Antibody Fv variants against a DUF2190 family protein

The starting design is an antibody Fv that sits on a patch made mostly of loops on its target, a DUF2190 family protein. All structures and binding effects described here are computed, not measured.

Target: MKNSIQRGHSLAIIAAAAVESGQLVVAGRMVGVAGADADAGDRVEIHLEGVYELTKTPTQAWSVGALVYAVPATGVLTTAASGNVLVGVAVEATVNPSATGIVRLNGSFSPAAA

Starting design: VH: QVQLQESGPGLVKPSETLSLTCTVSGFSISLNDWHWVRQAPGKGLEWLGVIYTDGGTHYNTPFTSRLTISVDTSKNQFSLKLSSVTAADTAVYYCAREYQLGLGHWGQGTLVTVSS VL: EIVLTQSPDFQSVTPKEKVTITCRASQSVKGFFHWYQQKPDQSPKLLIKHATILDSGIPSRFSGSGSGTDFTLTINSLEAEDAATYYCQQDFDEPYTFGQGTKLEIK

Computed backbone of the complex, before any changes:
């Protein structure tokens, strides 16, 4: 295809703050998992697709298929939509309490926060 | 702008049920987790419980048998019922919104006195 | 349940001084920890969320630090309007719990 540049399942961005490999990164309407450690101002590749174990609000019990959002400032996952960025769906249930949840990233950009 | 407003009787007799409603304006109630917190006169804050976006609830341990939190999405309200009250339940009751992290929006509070 | 212990319980302070309030959790709450201000006859107001992040509209003289079990609220140059009771709170595990409060008064 003449106009293809890359596959797009991952993208390079400039890290706004220091990130660790495996960290969920919110970059505007994009949400992805950092593929490596990076300092603020450095390039880092984020993975926009896939299934990841990510930090969640500890006291929420999730059902399979629940919509999952990220708090923009921390990347902590929640089922509460308001003020948060859509990430994907829970692929496993979680109990209360639980430190992490398993999320399939939607591979798309997030709509504007409600 | 967000406003939370507690409403309900300010005086409740012992052994009866304390019933309060929080009316929410500026947001759809279905998109957040909602909390009740109380404060006895001159005392600290005590968390009572939460209702999550999926309708699930969790209550502080001393209240598990007496407390019910519910939501009415058509009225954009959530409510608290505390049964079998005693003088120890006299407090200011606050409704609060969990926004992103922490309890970012609070009602003004309503004093409920439990007295004969 | 997770007990939060604040220090001091009370402090009388002079305007423009630096004020430090500490809160210790009985077990790690990681970063699921918040600070609230409550003035007389008012609702609590969120100051610091997730240990270190200022809530919207909070003056920059307030800051939070710490993680795990030991947390600090700092007011770098006290204003007269900062006279209030301050509460720490954790939402790492239910029941959510608050510290006992720290009352600041102006000398």
């Amino acid at each position: 295809m003449k106009n293809s540049i890359q596959r797009g399942h991952s993208l390079a961005i400039i890290a706004a703050a220091a990130v660790e490999s495996g960290q969920l990164v919110v970059a505007g309407r994009m949400v992805g998992v950092a593929g490596a450690d990076a300092d603020a101002g450095d390039r880092v590749e984020i993975h926009l697709e896939g299934v990841y174990e990510l930090t969640k609000t500890p006291t929420q019990a999730w059902s399979v298929g629940a919509l999952v959002y990220a708090v923009p400032a921390t990347g902590v996952l929640t089922t509460a939509a308001s003020g948060n960025v859509l990430v994907g769906v829970a692929v496993e249930a979680t109990v209360n309490p639980s430190a992490t949840g398993i999320v399939r990233l939607n591979g798309s950009f997030s709509p504007a926060a409600a | 702008q967000v406003q939370l407003q507690e409403s309900g009787p300010g005086l409740v007799k012992p052994s009866e049920t304390l019933s309060l409603t929080c009316t929410v304006s500026g947001f759809s109630i279905s998109l957040n987790d909602w909390h009740w917190v109380r404060q006895a006169p001159g005392k600290g804050l005590e968390w009572l419980g939460v209702i999550y976006t999926d309708g699930g609830t969790h209550y502080n341990t001393p209240f598990t048998s007496r407390l019910t939190i519910s939501v009415d999405t058509s009225k954009n309200q959530f409510s608290l019922k505390l049964s079998s009250v005693t003088a120890a339940d006299t407090a200011v009751y606050y409704c609060a919104r969990e926004y992103q992290l922490g309890l970012g929006h609070w009602g003004q509070g309503t004093l409920v006195t439990v007295s004969s | 349940e997770i007990v939060l212990t604040q220090s001091p319980d009370f402090q009388s302070v002079t305007p423009k001084e630096k004020v430090t309030i500490t809160c210790r959790a009985s077990q790690s709450v990681k970063g699921f920890f918040h600070w609230y201000q409550q003035k007389p006859d008012q609702s609590p107001k969120l100051l610091i969320k997730h240990a270190t992040i200022l809530d919207s509209g909070i003056p920059s003289r307030f800051s939070g630090s710490g993680s795990g079990t030991d947390f600090t609220l700092t007011i770098n140059s006290l204003e007269a309007e900062d006279a209030a009771t301050y509460y720490c709170q954790q939402d790492f595990d239910e029941p959510y719990t608050f510290g006992q409060g720290t009352k600041l008064e102006i000398k």

Heavy and light chain residues carry the prefixes H: and L:, and target residues have none. Numbering is sequential along each chain rather than by an antibody scheme.

The heavy chain covers the target's A80–G83 loop with CDR-H1, CDR-H3 and H:T53, while H:D33 and H:Y52 meet Q60. The light chain rests L:F32 against P58 and V76, and CDR-L3 reaches P58, T59 and N96. Each step changes the working design, the best so far, and is compared with it.

1. H:F27W/L:D93L is predicted to weaken binding. H:F27 only grazes S82, as L:D93 does T59 and P97. The variant has no reliable pose, so the contacts cannot show whether the larger ring or the lost charge is responsible. Both changes are dropped.

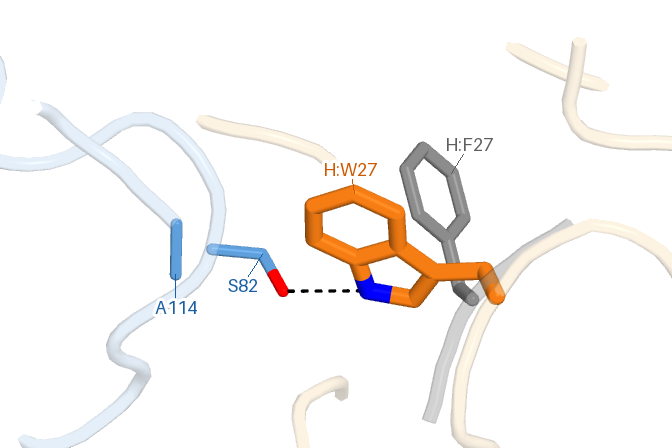
H:F27W beside target S82 and A114, with the old side chain gray, the new one orange and target residues blue. Throughout, dashed lines are the polar contacts of just the one model drawn; only those that persist from model to model count as bonds in the text.

2. H:D33T is predicted to diminish binding greatly. The aspartate hydrogen-bonds to Q60, and a neutral, branched threonine probably lacks the reach to replace it. The variant cannot be placed with confidence, and H:D33 stays.

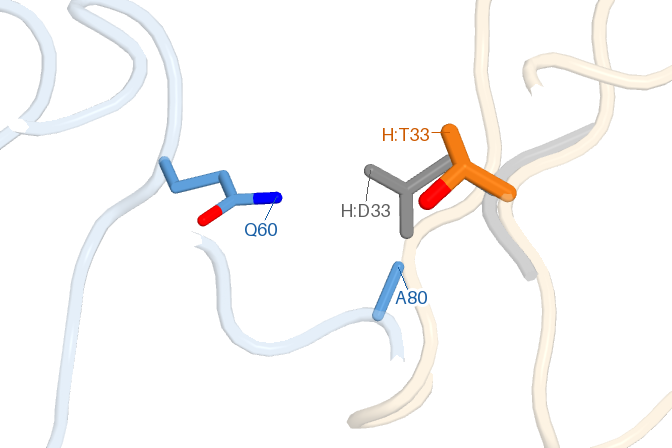
H:D33T, laid onto the earlier design's pose, near target Q60 and A80.

3. H:L31K/L:Y96L is far inferior by the score. H:L31 lies against A81 and forms backbone hydrogen bonds with A81 and S82, while L:Y96 both touches and hydrogen-bonds to T59. Leucine cannot supply that side-chain bond, but without a dependable pose the cause remains open. The working design is unchanged.

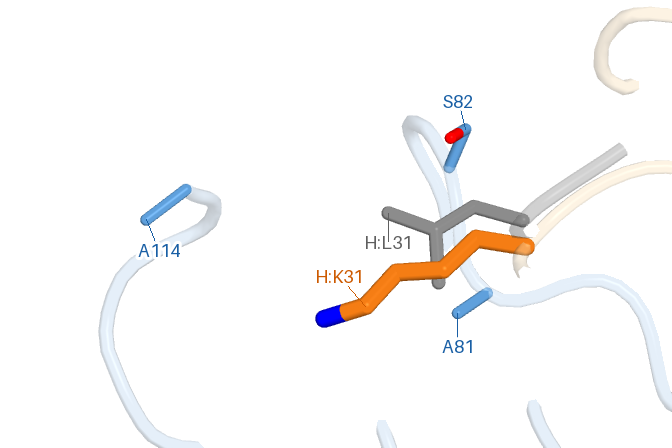
H:L31K with target A81, S82 and A114.

4. L:F92S/L:E94S is predicted to strengthen binding. L:F92 had rested on P58, and L:E94 had touched T59 and hydrogen-bonded to N96. The serines only skim these residues, so the contacts do not explain the gain. Less bulk or less charge may let CDR-L3 settle more comfortably. Both changes enter the working design.

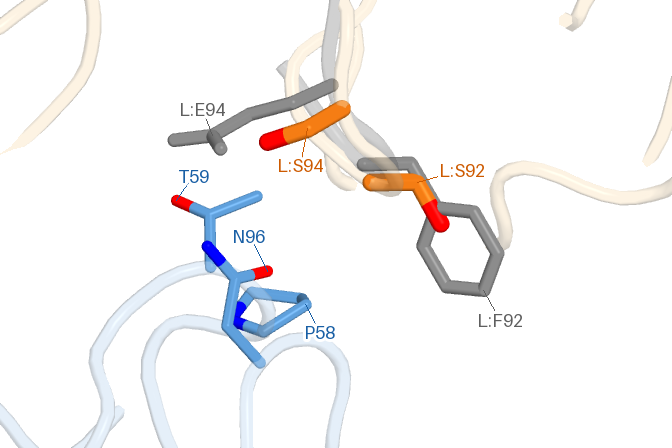
L:F92S/L:E94S facing target P58, T59 and N96.

5. H:N32D leaves predicted affinity about the same. The asparagine hardly reaches A80 and S82, whereas aspartate hydrogen-bonds to both the backbone and side chain of S82. CDR-H3 gains bonds to N84, but H:L31 loses its bond to S82, and packing at A80 and G83 disappears. Gains and losses may cancel, and the change is not kept.

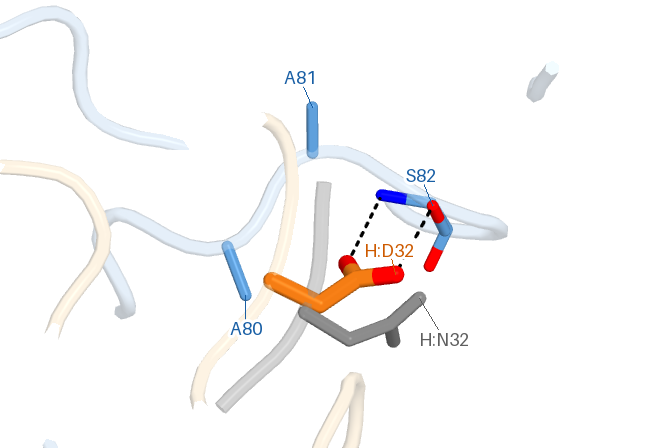
H:N32D next to target A80, A81 and S82.

6. With H:T53L/L:Y96F, predicted affinity decreases sharply. H:T53 sits against A80, where leucine may be too large, and phenylalanine lacks the hydroxyl with which L:Y96 bonds to T59. Either could matter, and no trustworthy pose emerges. The pair is discarded.

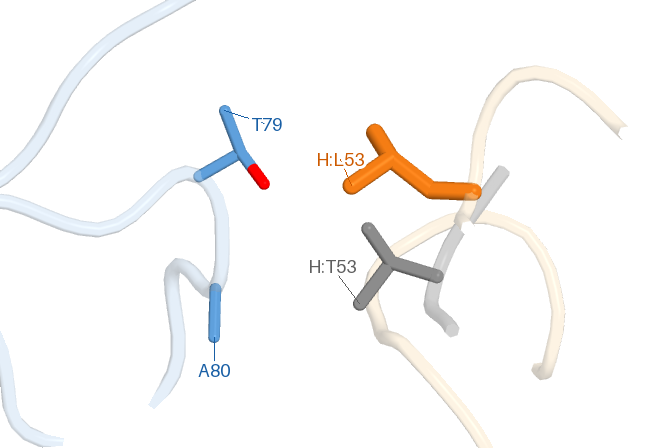
H:T53L beside target T79 and A80.

7. H:N32F/L:F32M is predicted to weaken binding severely. One change puts a large ring where H:N32 brushes A80 and S82, and the other removes the ring that lies on P58 and V76. The variant's placement is uncertain and the two effects cannot be separated. Neither change is kept.

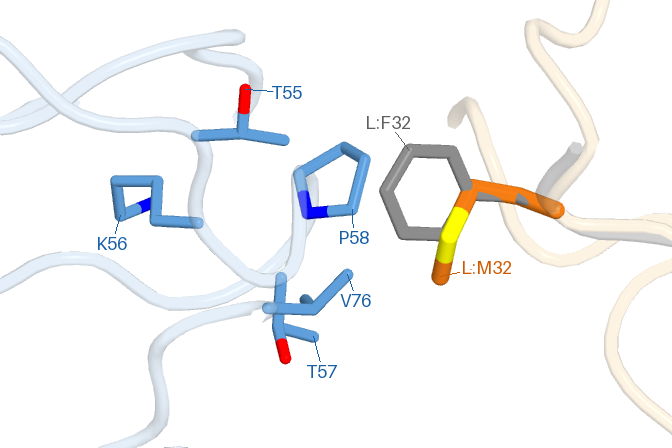
L:F32M, laid onto the earlier design's pose, with target T55–P58 and V76.

8. L:F32Y/L:S94T is far inferior by the score. Tyrosine keeps the P58 contact and adds a hydrogen bond to the K56 backbone, but loses V76. L:T94 presses more closely on T59, and H:Y52 gains a bond to N96. The new bonds may not repay the lost nonpolar contact, or threonine may crowd CDR-L3. The working design stands.

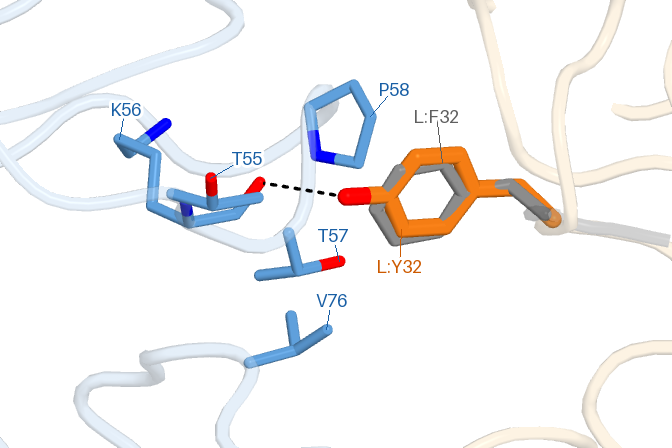
L:F32Y among target T55–P58 and V76.

9. L:F32L alone is predicted to diminish binding greatly. There is no reliable pose to inspect, but this single change shows that the position matters. A flat phenyl ring probably covers P58 and V76 in a way that branched leucine cannot, although both are hydrophobic. L:F32 is retained.

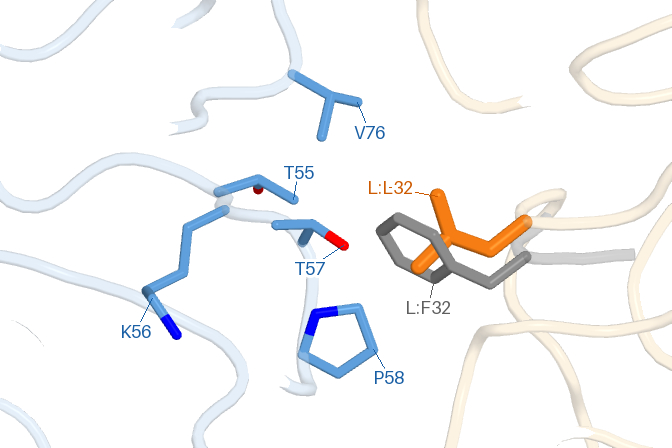
L:F32L with target T55–P58 and V76.

10. H:L31K/L:Y96L, now made alongside the two CDR-L3 serines, is predicted to boost binding. H:K31 preserves the backbone bonds to A81 and S82 and adds packing against both. L:L96 still touches T59, without the hydrogen bond, and H:Y52 gains a bond to N96. The same pair fares badly in step 3, so its effect depends on the serines, which perhaps give the Fv room to adjust. Both changes are carried forward, and neither can take the credit alone.

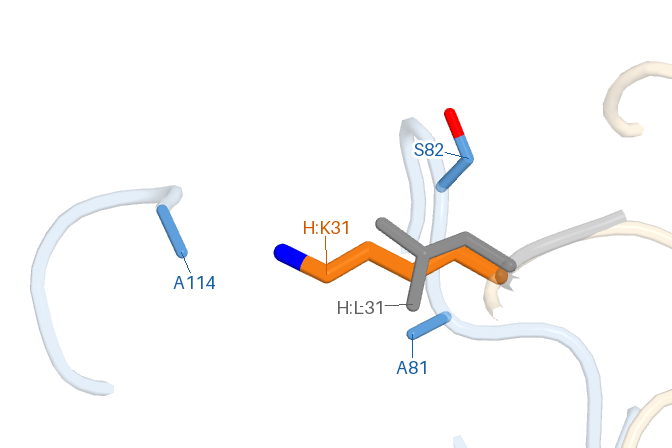
H:L31K beside target A81, S82 and A114.

11. H:H58D/L:D91N is about level by the score. H:D58 gives up most of the histidine's contact with N96, and L:N91 remains on the fringe of P58 and T59, now also brushing T57. Contacts with A81 and S82 partly shift from H:K31 to H:F27 and H:N32, apparently an even trade. The pair is not adopted.

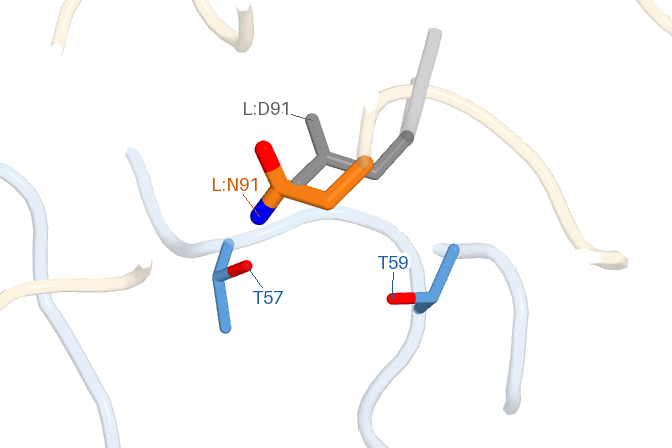
L:D91N near target T57 and T59.

12. When H:N32D is made on the present working design, predicted affinity increases. Aspartate again turns a marginal contact into two hydrogen bonds with S82. H:K31 loses its packing and its S82 bond, but H:Y52 reaches A61, H:D54 bonds to S63, and the H:Y99 backbone bonds to N84. The aspartate's bonds also form in step 5 without benefit, so the gain probably depends on the wider fit allowed by H:L31K/L:Y96L. The change is kept.

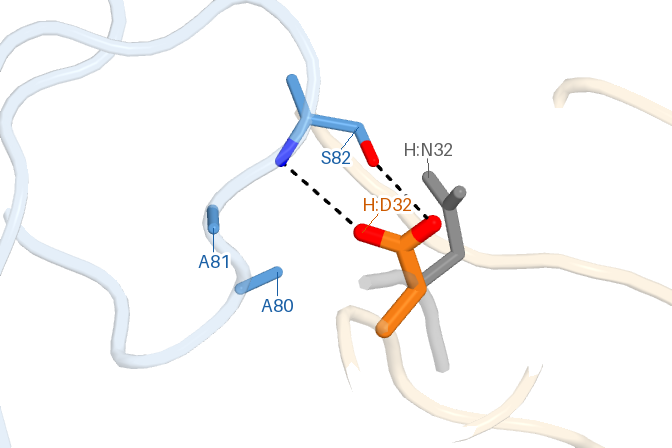
H:N32D with target A80, A81 and S82.

13. H:Y99W/L:D93S is predicted to weaken binding. Tryptophan keeps the tyrosine's S82 contact and backbone bond to N84 and adds G83, while L:S93 stays as peripheral to T59 and P97 as the aspartate. These contacts do not account for the loss. Both changes are dropped.

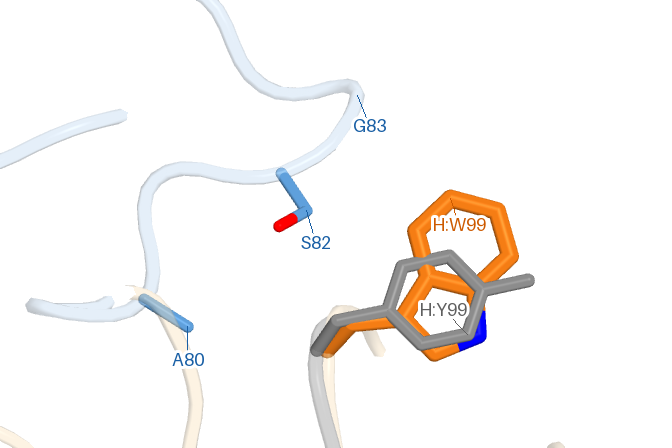
H:Y99W by target A80, S82 and G83.

14. H:K31E is inferior by the score. Glutamate keeps the backbone bond to A81, and packing grows there and elsewhere. However, H:D32 loses its bond to the S82 backbone and CDR-H3 loses both bonds to N84. Another acid beside H:D32 and H:D33 may unsettle this polar network. Lysine stays.

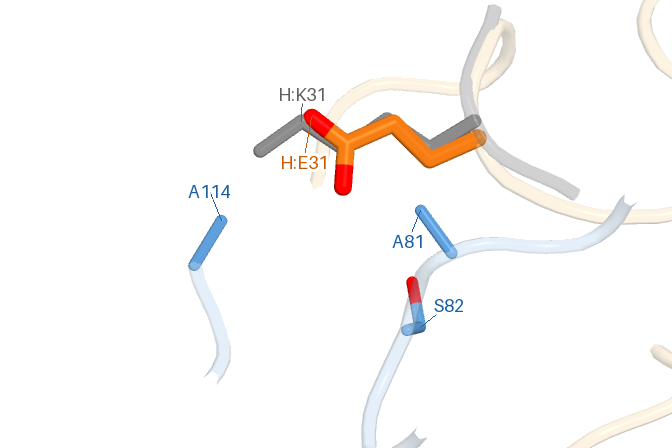
H:K31E near target A81, S82 and A114.

15. H:Y52S/H:H58Y is predicted to diminish binding. H:Y52 lies across Q60 and A61 and hydrogen-bonds to N96 and the T59 backbone, whereas serine makes no lasting contact. H:Y58 touches N96 as histidine did. Losing H:Y52 seems the likelier cause, though it is not isolated, and new contacts at A81 and T79 do not compensate. The pair is rejected.

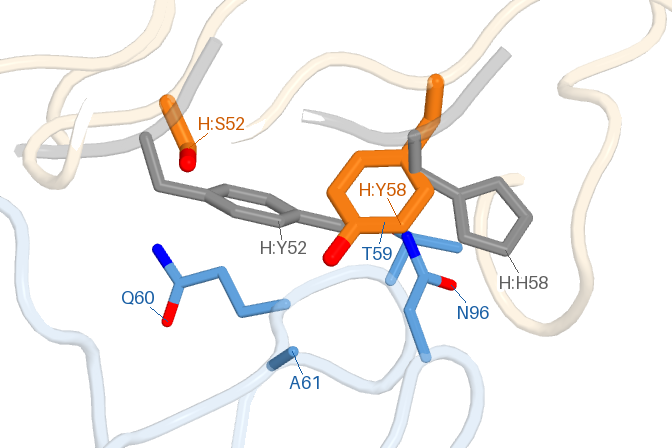
H:Y52S/H:H58Y with target T59, Q60, A61 and N96.

The best design overall is the working design from step 12, carrying H:L31K/H:N32D/L:F92S/L:E94S/L:Y96L. It is far superior to the start by the score, and its interface is modelled with confidence.

Final design: VH: QVQLQESGPGLVKPSETLSLTCTVSGFSISKDDWHWVRQAPGKGLEWLGVIYTDGGTHYNTPFTSRLTISVDTSKNQFSLKLSSVTAADTAVYYCAREYQLGLGHWGQGTLVTVSS VL: EIVLTQSPDFQSVTPKEKVTITCRASQSVKGFFHWYQQKPDQSPKLLIKHATILDSGIPSRFSGSGSGTDFTLTINSLEAEDAATYYCQQDSDSPLTFGQGTKLEIK

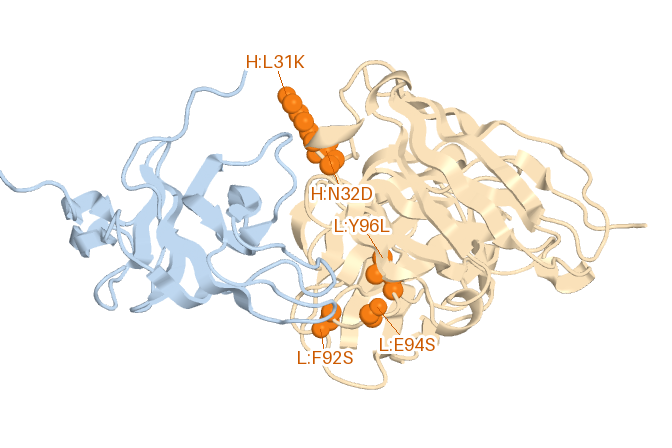
The whole final complex, with the target pale blue, the binder pale orange and side chains that differ from the start as orange spheres.

The predictions favor a binder that meets this target with a polar network and a few well-fitted rings. Single changes give the clearest support to aspartate at H:33, facing Q60, and phenylalanine at L:32, covering P58 and V76. Tyrosine at H:52 also appears important, bridging T59–A61 and N96. Around S82–N84, hydrogen bonds come from H:D32, H:R97, H:Q100 and the H:Y99 backbone, and lysine is preferred to glutamate at neighbouring H:31.

In CDR-L3, the predictions favor small serines at L:92 and L:94. With those present, leucine at L:96 paired with lysine at H:31 becomes favorable, and aspartate at H:32 helps in turn. They argue against replacing L:F32 or H:D33, adding a further acid at H:31, or assuming that extra contacts alone make a better design.